The target was a DUF6514 family protein from uncultured Oscillibacter sp.

Target sequence: MSGNDAHSSGHTYQYELYQMASAGSSSPYGILGRERLGGAWATVAVIAAFSDNREAVMRLAEKCTDLQLSPGQLLDVVSDFIAQESMDAPSRRKRGTQ

Starting antibody Fv, numbered sequentially along each chain: VH: EVQLVESGGGLVKPGGSLRLSCAASGFTFRKYIMNWVRQAPGKGLEWVSYIDLDGDTTYYADTVKGRFTISRDNAKNSLYLQMNSLRAEDTAVYYCARRRSSDVVWGQGTTVTVSS VL: DIVMTQSPDSLAVSLGERATINCKSSQSLDLPPLGISILTWFQQKPGQPPKLLIYWASNRASGVPDRFSGSGSGTDFTLTISSLQAEDVAVYYCQNTGPGSQTFGQGTKLEIK

In silico complex, binder last:
């Protein structure tokens, strides 16, 4: 199979950063999931407005695409992400000086 | 055939150290949050530590902070717990658990005994 | 750490009758963006690792019988076994899998009366 299909058409699912233009949320970033159906991509999952960390959500979307995450599992993955974000504040580095 | 196999348990004196390992197979290890959970003989479950997908974020129970260090090697599908300054109350079966909200899988455990 | 408190510590229930176990967290376990509560229930039989029963407060895990149900939100959660069977004799744990530490309740031992 050609290299083009190894990325785009070898994938059944794609995930990307999502942000609604009208959202006034302090946590505006979410994830949109697409499925390839008959040579076209259709949106099959959206979880909106769950994070204020654009780069972290972009990295999560890239990982979901690389892992070919099923859309039915997206909520699991996002709930774990949100829980992890809530736990991040005090532990950026080793606590040797505390 | 999802498997988590803990190893490295044993008998150690108070103040000693042990390193536990958990070997993962049958699933894509790097996409799961991992936990260590322990259970003292005849007692309840006690969460010990948490590590995110990349190892960038870790959390510890207050009872082990400063003494235990969780780490992972995604290339080797392995989770680790370095335990220092061990105390009698650290005696327990130690489980690794892979976690996704709707799908939690446990290993069979490895026994740590801290005894003078 | 978030404190998880179960009640009762032990419970005896006749076969076929309803068993109710409560779990209270010291902080809310709700994830408002998703409309779920990150509270998990486990069953543990002697000599075995725990088994997942309920996730997100009210969702049964695959293979878990219909007689198990979970409810609640915020800081107050309940596990209900609608008609106790002999194989349900075990220790039951709730766990915070939401914001903060991933702590467990102290466990509830369920026995047949």
């Amino acid at each position: 199979m050609s290299g083009n299909d190894a990325h785009s058409s070898g994938h059944t699912y794609q995930y990307e950063l999502y942000q609604m233009a009208s959202a006034g949320s302090s946590s505006p970033y979410g994830i949109l999931g697409r499925e390839r159906l008959g040579g076209a991509w259709a949106t099959v999952a959206v979880i909106a407005a769950f994070s204020d960390n654009r780069e972290a959500v972009m990295r999560l979307a890239e990982k979901c695409t690389d892992l070919q995450l099923s859309p039915g599992q997206l909520l699991d993955v996002v709930s774990d992400f949100i829980a992890q974000e809530s736990m991040d504040a005090p532990s950026r580095r080793k606590r040797g000086t505390q | 055939e999802v498997q988590l196999v803990e190893s490295g348990g044993g008998l150690v004196k108070p103040g000693g150290s042990l390193r536990l390992s958990c070997a993962a197979s049958g699933f894509t290890f790097r996409k799961y949050i991992m936990n260590w959970v322990r259970q003292a003989p005849g007692k309840g479950l006690e969460w010990v530590s948490y590590i995110d997908l990349d190892g960038d974020t870790t959390y510890y129970a207050d009872t082990v902070k400063g003494r235990f260090t969780i780490s992972r090697d995604n290339a080797k599908n392995s989770l680790y717990l370095q335990m220092n300054s061990l105390r009698a109350e650290d005696t327990a079966v130690y489980y690794c658990a892979r976690r996704r909200s709707s799908d939690v899988v446990w290993g069979q455990g490895t026994t740590v005994t801290v005894s003078s | 750490d978030i404190v998880m408190t179960q009640s009762p510590d032990s419970l005896a229930v006749s076969l076929g009758e309803r068993a109710t176990i409560n779990c209270k967290s010291s902080q809310s376990l709700d994830l408002p963006p998703l409309g779920i509560s990150i509270l998990t229930w486990f069953q543990q039989k002697p000599g075995q690792p725990p088994k997942l029963l309920i996730y997100w407060a009210s969702n049964r895990a695959s293979g878990v019988p219909d007689r198990f149900s979970g409810s609640g939100s915020g800081t107050d959660f309940t596990l209900t076994i609608s008609s106790l069977q002999a194989e349900d004799v075990a220790v039951y744990y709730c766990q915070n899998t939401g914001p903060g530490s991933q702590t467990f309740g102290q466990g509830t031992k369920l026995e047949i009366k």

All structures and binding effects were computed by a structure prediction model, not measured.

## Variant 1

Heavy-chain T57S removed a methyl group from a CDR-H2 residue that grazed target Q84. Predicted binding was essentially unchanged, and the starting design remained the template. Serine made the same marginal contact, so the methyl probably contributed little.

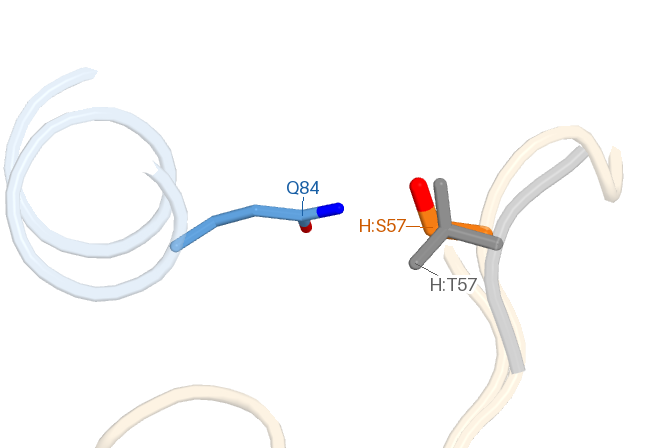
Heavy-chain T57S near target Q84, with the old side chain gray, the new one orange and the target blue. These views use one predicted model apiece and draw its polar contacts as dashes; the text follows the consensus of the predictions, so the two can differ.

## Variant 2

Heavy-chain D52M and Y59H changed CDR-H2, where D52 had no stable partner and Y59 lay against target M87 and hydrogen-bonded to D88. Predicted affinity was lower. The variant could not be placed reliably, leaving the cause unresolved.

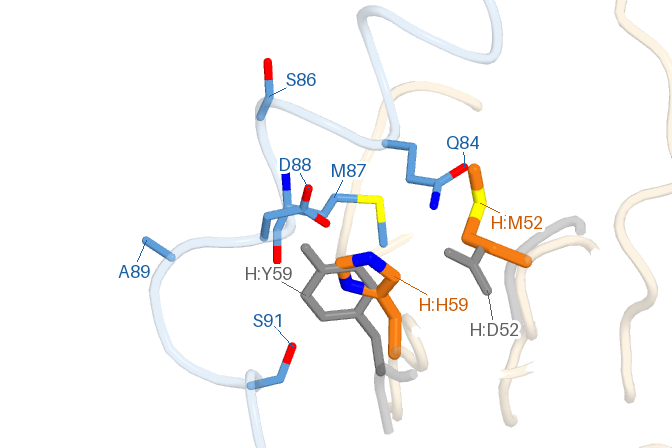
Heavy-chain D52M and Y59H overlaid on the template pose, near target Q84, M87 and D88.

## Variant 3

Heavy-chain Y59Q and R99I were combined with light-chain L34Q. Y59 had contacted target M87 and D88, R99 in CDR-H3 had salt-bridged target D80, and L34 in CDR-L1 had nestled among target L75, V78, S79 and I82. The result was a predicted loss. No dependable pose emerged; losing either the charge pair or the nonpolar packing could have mattered.

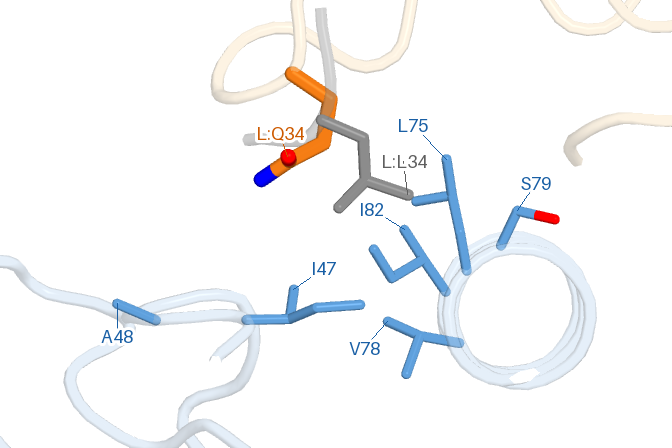
Light-chain L34Q overlaid on the template pose, near target L75, V78, S79 and I82.

## Variant 4

Heavy-chain D52P, L53N and D54S rewrote part of CDR-H2. D52 had lacked a steady contact, L53 had brushed target K63, and D54 had salt-bridged that lysine. Predicted binding was reduced. The pose was uncertain, though removing two acids near K63 was a plausible cost.

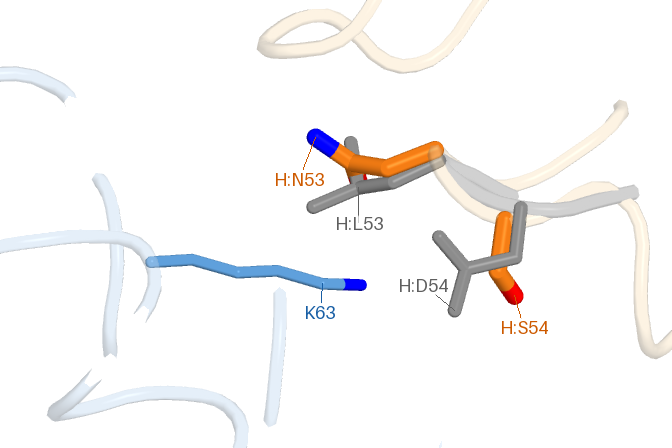
Heavy-chain L53N and D54S overlaid on the template pose, beside target K63.

## Variant 5

Heavy-chain L53F enlarged the CDR-H2 leucine that only just reached target K63. Predicted affinity was higher, and this variant became the template. The pose shifted, with phenylalanine resting against target K63, L67 and V77. Its ring probably covered nonpolar surface that leucine had missed in the starting pose.

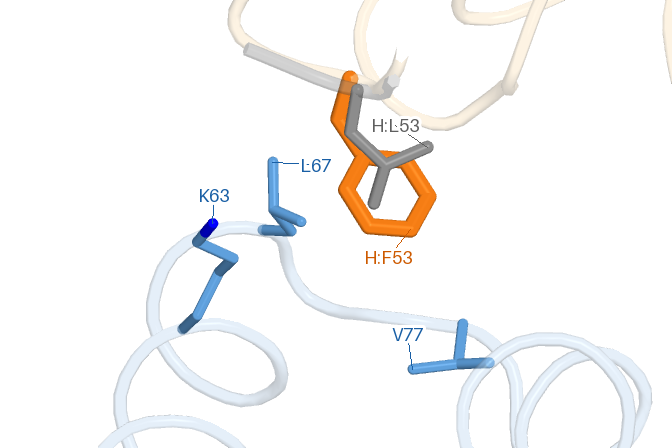
Heavy-chain L53F with target K63, L67 and V77.

## Variant 6

Heavy-chain T57S returned alongside light-chain L31F in CDR-L1. T57 had skimmed target Q84, while L31 had contacted target S79 and A83. The pair gave a predicted gain and was carried forward.

In a shifted pose, S57 hydrogen-bonded to target Q84 and F31 met target F50 and I82. Heavy-chain I33 and Y50 also gained contacts, although heavy-chain K31 and S101 lost hydrogen bonds. Aromatic packing may have helped, but neither substitution was tested alone on this template.

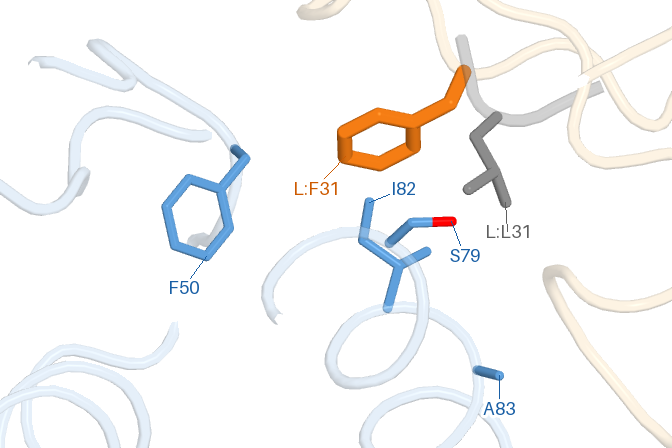
Light-chain L31F with target F50, S79, I82 and A83.

## Variant 7

Heavy-chain S102L accompanied light-chain L34P and P99K. S102 in CDR-H3 had hydrogen-bonded to target D76, L34 had touched target L75, and P99 in CDR-L3 had grazed target S86. A large predicted loss followed. Without a reliable pose, the missing hydroxyl and a proline-distorted CDR-L1 were only possible explanations.

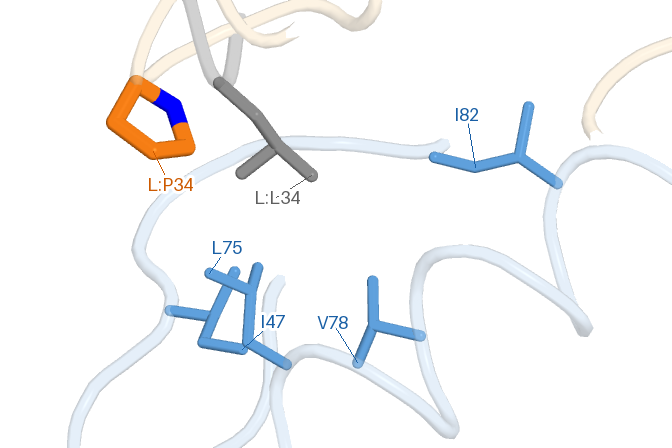
Light-chain L34P overlaid on the template pose, near target I47, L75, V78 and I82.

## Variant 8

Heavy-chain R100I was paired with the light-chain reversion F31L. R100 in CDR-H3 had hydrogen-bonded to target Q73 and leaned on D76, while F31 had contacted target F50 and I82. Predicted binding was reduced.

The pose moved, leaving I100 against target Q73 and L31 against target S79, I82 and A83. Isoleucine offered neither charge nor a side-chain hydrogen bond, which probably suited this polar patch poorly, though the two effects were not separated.

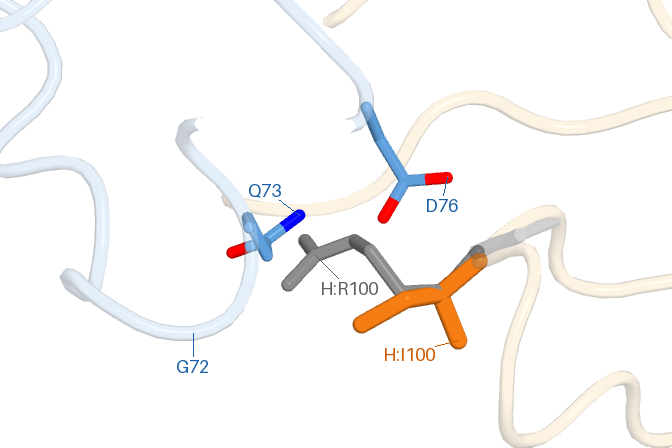
Heavy-chain R100I with target G72, Q73 and D76.

## Variant 9

Heavy-chain I33S in CDR-H1 came with two reversions, heavy-chain F53L and light-chain F31L. I33 had pressed against target D80, F53 against target L67 and V77, and F31 against target F50 and I82. Predicted binding was improved, making this the template.

The pose shifted again. S33 scarcely reached target D80, L53 retained target L67, and L31 covered target S79, I82 and A83. Heavy-chain K31 gained hydrogen bonds to target Q68 and Q73, while heavy-chain Y50 lost its packing. Removing a bulky nonpolar group beside D80 may have let the loops settle more favorably.

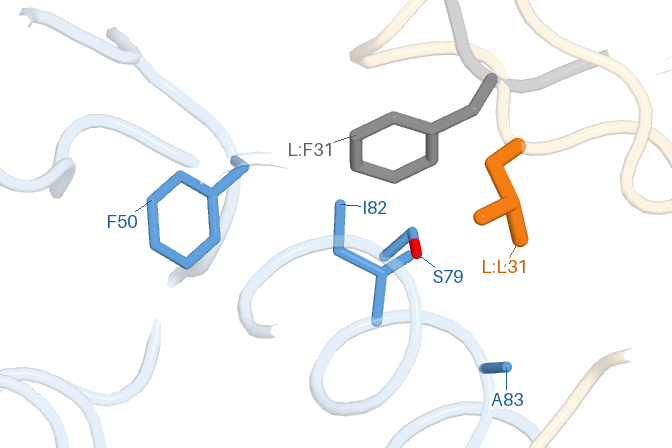
Light-chain F31L with target F50, S79, I82 and A83.

## Variant 10

Heavy-chain R30K replaced a CDR-H1 arginine that lay against target L67 and hydrogen-bonded to its backbone. Predicted affinity was about the same, and the template was kept. Lysine hardly touched L67, suggesting that those contacts were dispensable.

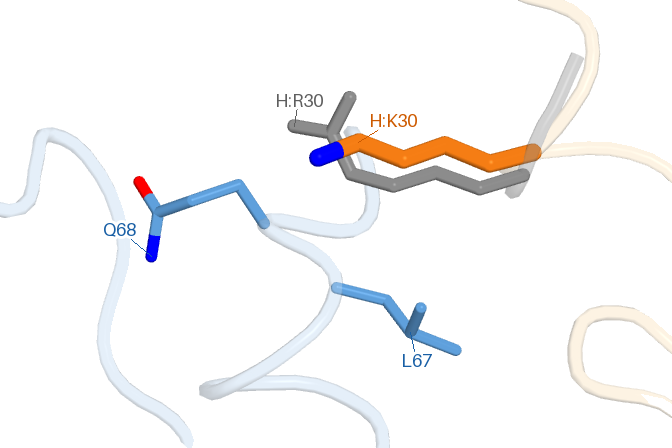
Heavy-chain R30K with target L67 and Q68.

## Variant 11

Light-chain P99V altered the CDR-L3 proline that now sat against target D80, A83 and Q84. Predicted affinity was lower. Valine touched the same residues, so the contacts did not explain the loss; proline may have held a useful loop shape.

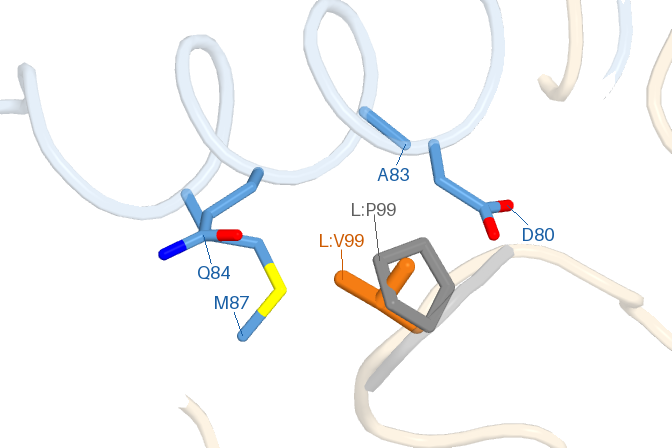
Light-chain P99V with target D80, A83, Q84 and M87.

## Variant 12

Heavy-chain D52E lengthened an acid now salt-bridged to target K63, and light-chain L34A shortened the leucine among target L75, V78, S79 and I82. Predicted binding was sharply reduced. E52 lost the salt bridge, and A34 only grazed L75 and I82. Both charge geometry and hydrophobic filling probably suffered, in unknown proportions.

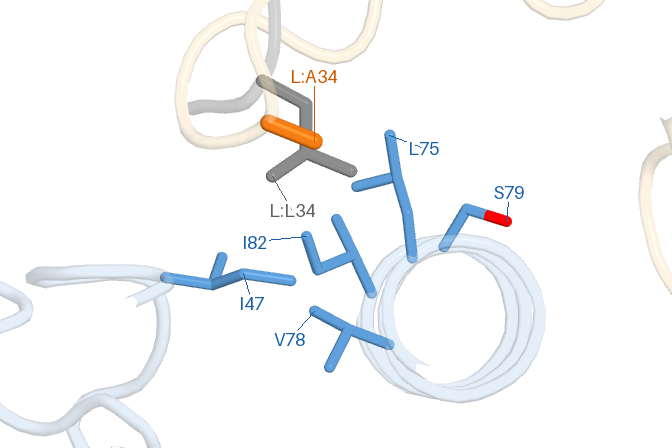
Light-chain L34A with target L75, V78, S79 and I82.

## Variant 13

Heavy-chain D54W joined light-chain W56I and P99R. D54 had salt-bridged target K63, W56 in CDR-L2 had covered target L75, and P99 had contacted target D80, A83 and Q84. The predicted loss was large.

W54 spread over target L60, K63, C64, L67 and V77, but the salt bridges from heavy-chain D52 and D54 were gone. I56 barely reached L75, and R99 found no steady partner. The added packing apparently could not offset these losses.

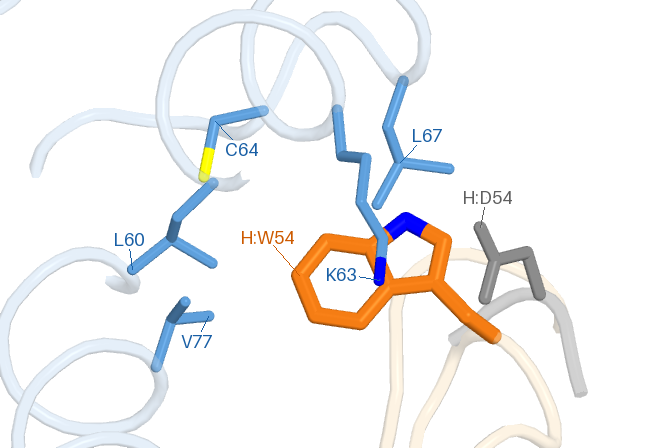
Heavy-chain D54W with target L60, K63, C64, L67 and V77.

## Variant 14

Heavy-chain Y32S, S57T and R99N spanned all three heavy-chain CDRs. Y32 had rested on target Q73, S57 had brushed target Q84, and R99 had paired with target D80. Predicted affinity was much lower.

T57 packed against Q84, but S32 and N99 made only glancing contacts, and heavy-chain R100 lost its bonds to target G72 and D76. Losing both arginine salt bridges was a likely cause, though no substitution was isolated.

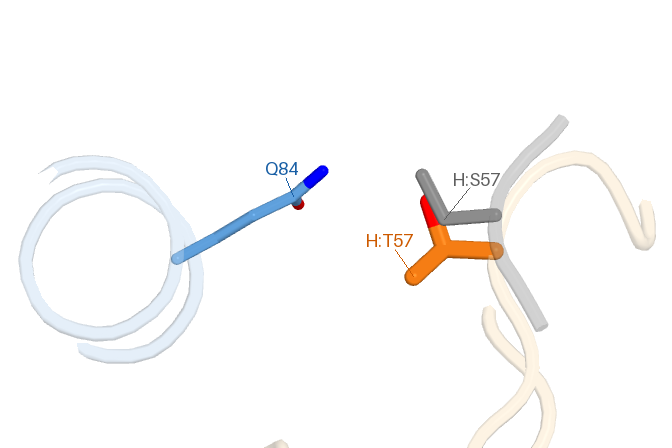
Heavy-chain S57T beside target Q84.

## Variant 15

Heavy-chain Y32D put an acid in place of the CDR-H1 ring lying on target Q73. Predicted binding was effectively unchanged, and the template stayed. D32 hydrogen-bonded to Q73, perhaps compensating for heavy-chain R100, which again lost its bonds to target G72 and D76.

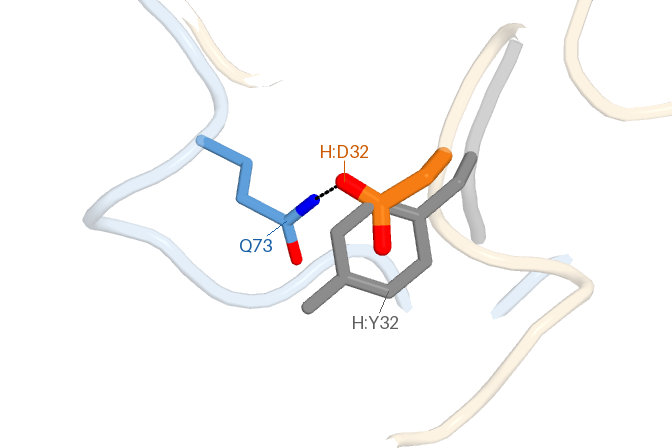
Heavy-chain Y32D beside target Q73.

## Variant 16

Heavy-chain R30D reversed the charge of the arginine contacting target L67. There was no clear predicted gain or loss, so the substitution was not kept. D30 had no stable contact, but heavy-chain K31 moved its hydrogen bond from the backbone of target Q68 to that of L67, possibly filling in.

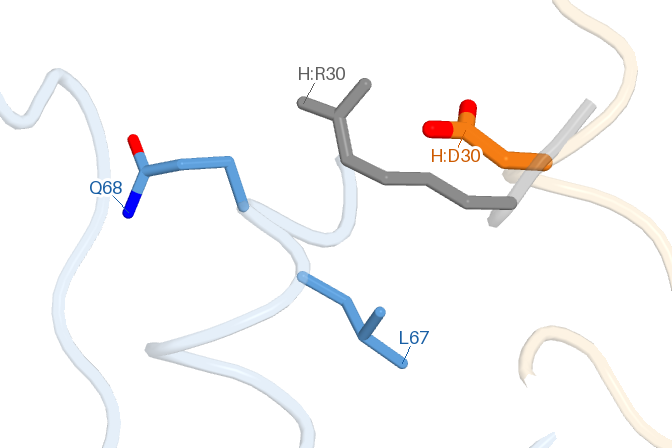
Heavy-chain R30D with target L67 and Q68.

## Variant 17

Heavy-chain R100H replaced the CDR-H3 arginine that salt-bridged target D76 and hydrogen-bonded to the G72 backbone. Predicted binding was greatly reduced. Histidine only skimmed target Q73 and D76, and heavy-chain K31 lost its backbone hydrogen bond to Q73. The shorter, mostly neutral side chain probably lacked the necessary reach and charge.

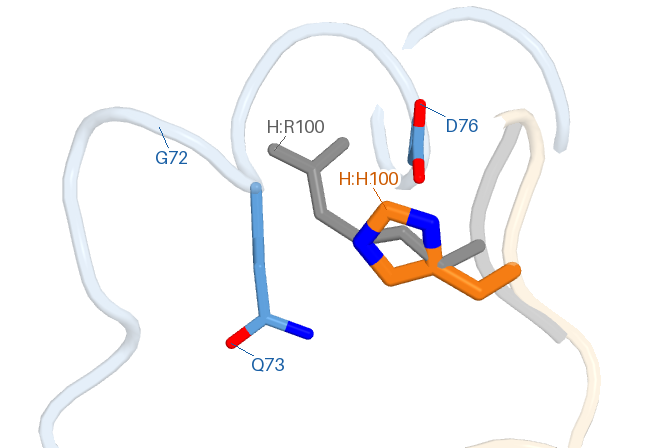
Heavy-chain R100H with target G72, Q73 and D76.

## Final design

Variant 9 was the best overall, with much higher predicted affinity than the start and a moderately confident modelled interface.

Final sequences: VH: EVQLVESGGGLVKPGGSLRLSCAASGFTFRKYSMNWVRQAPGKGLEWVSYIDLDGDSTYYADTVKGRFTISRDNAKNSLYLQMNSLRAEDTAVYYCARRRSSDVVWGQGTTVTVSS VL: DIVMTQSPDSLAVSLGERATINCKSSQSLDLPPLGISILTWFQQKPGQPPKLLIYWASNRASGVPDRFSGSGSGTDFTLTISSLQAEDVAVYYCQNTGPGSQTFGQGTKLEIK

Only heavy-chain I33S and T57S remained, since both phenylalanines had reverted. T57S alone had changed little, which pointed to I33S as the source of the predicted gain, at least alongside S57.

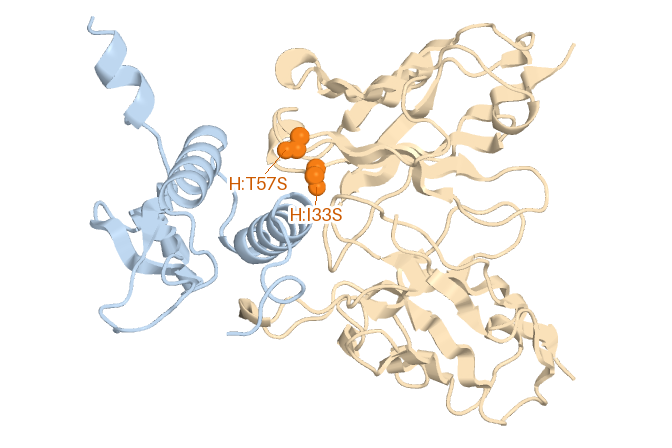
The final complex, with the target pale blue, the binder pale orange and side chains differing from the start as orange spheres.

The predictions favored complementary charges along the target's helices: heavy-chain R99 and R100 facing target D80 and D76, and heavy-chain D52, D54 and D56 around target K63. Hydrogen bonds from heavy-chain K31 and S101 supported these. They also favored a small polar residue at heavy-chain 33, proline at light-chain 99, and nonpolar light-chain L31, P33, L34 and W56 over the patch formed by target F50, L75, V78 and I82.

Heavy-chain positions 30 and 32 tolerated the single substitutions tried. The clearest changes to avoid were heavy-chain R100H and light-chain P99V, each a predicted loss on its own. Every combination that replaced light-chain L34 or heavy-chain D52, D54, Y59 or R99 also lowered predicted affinity, although their individual contributions remained unresolved.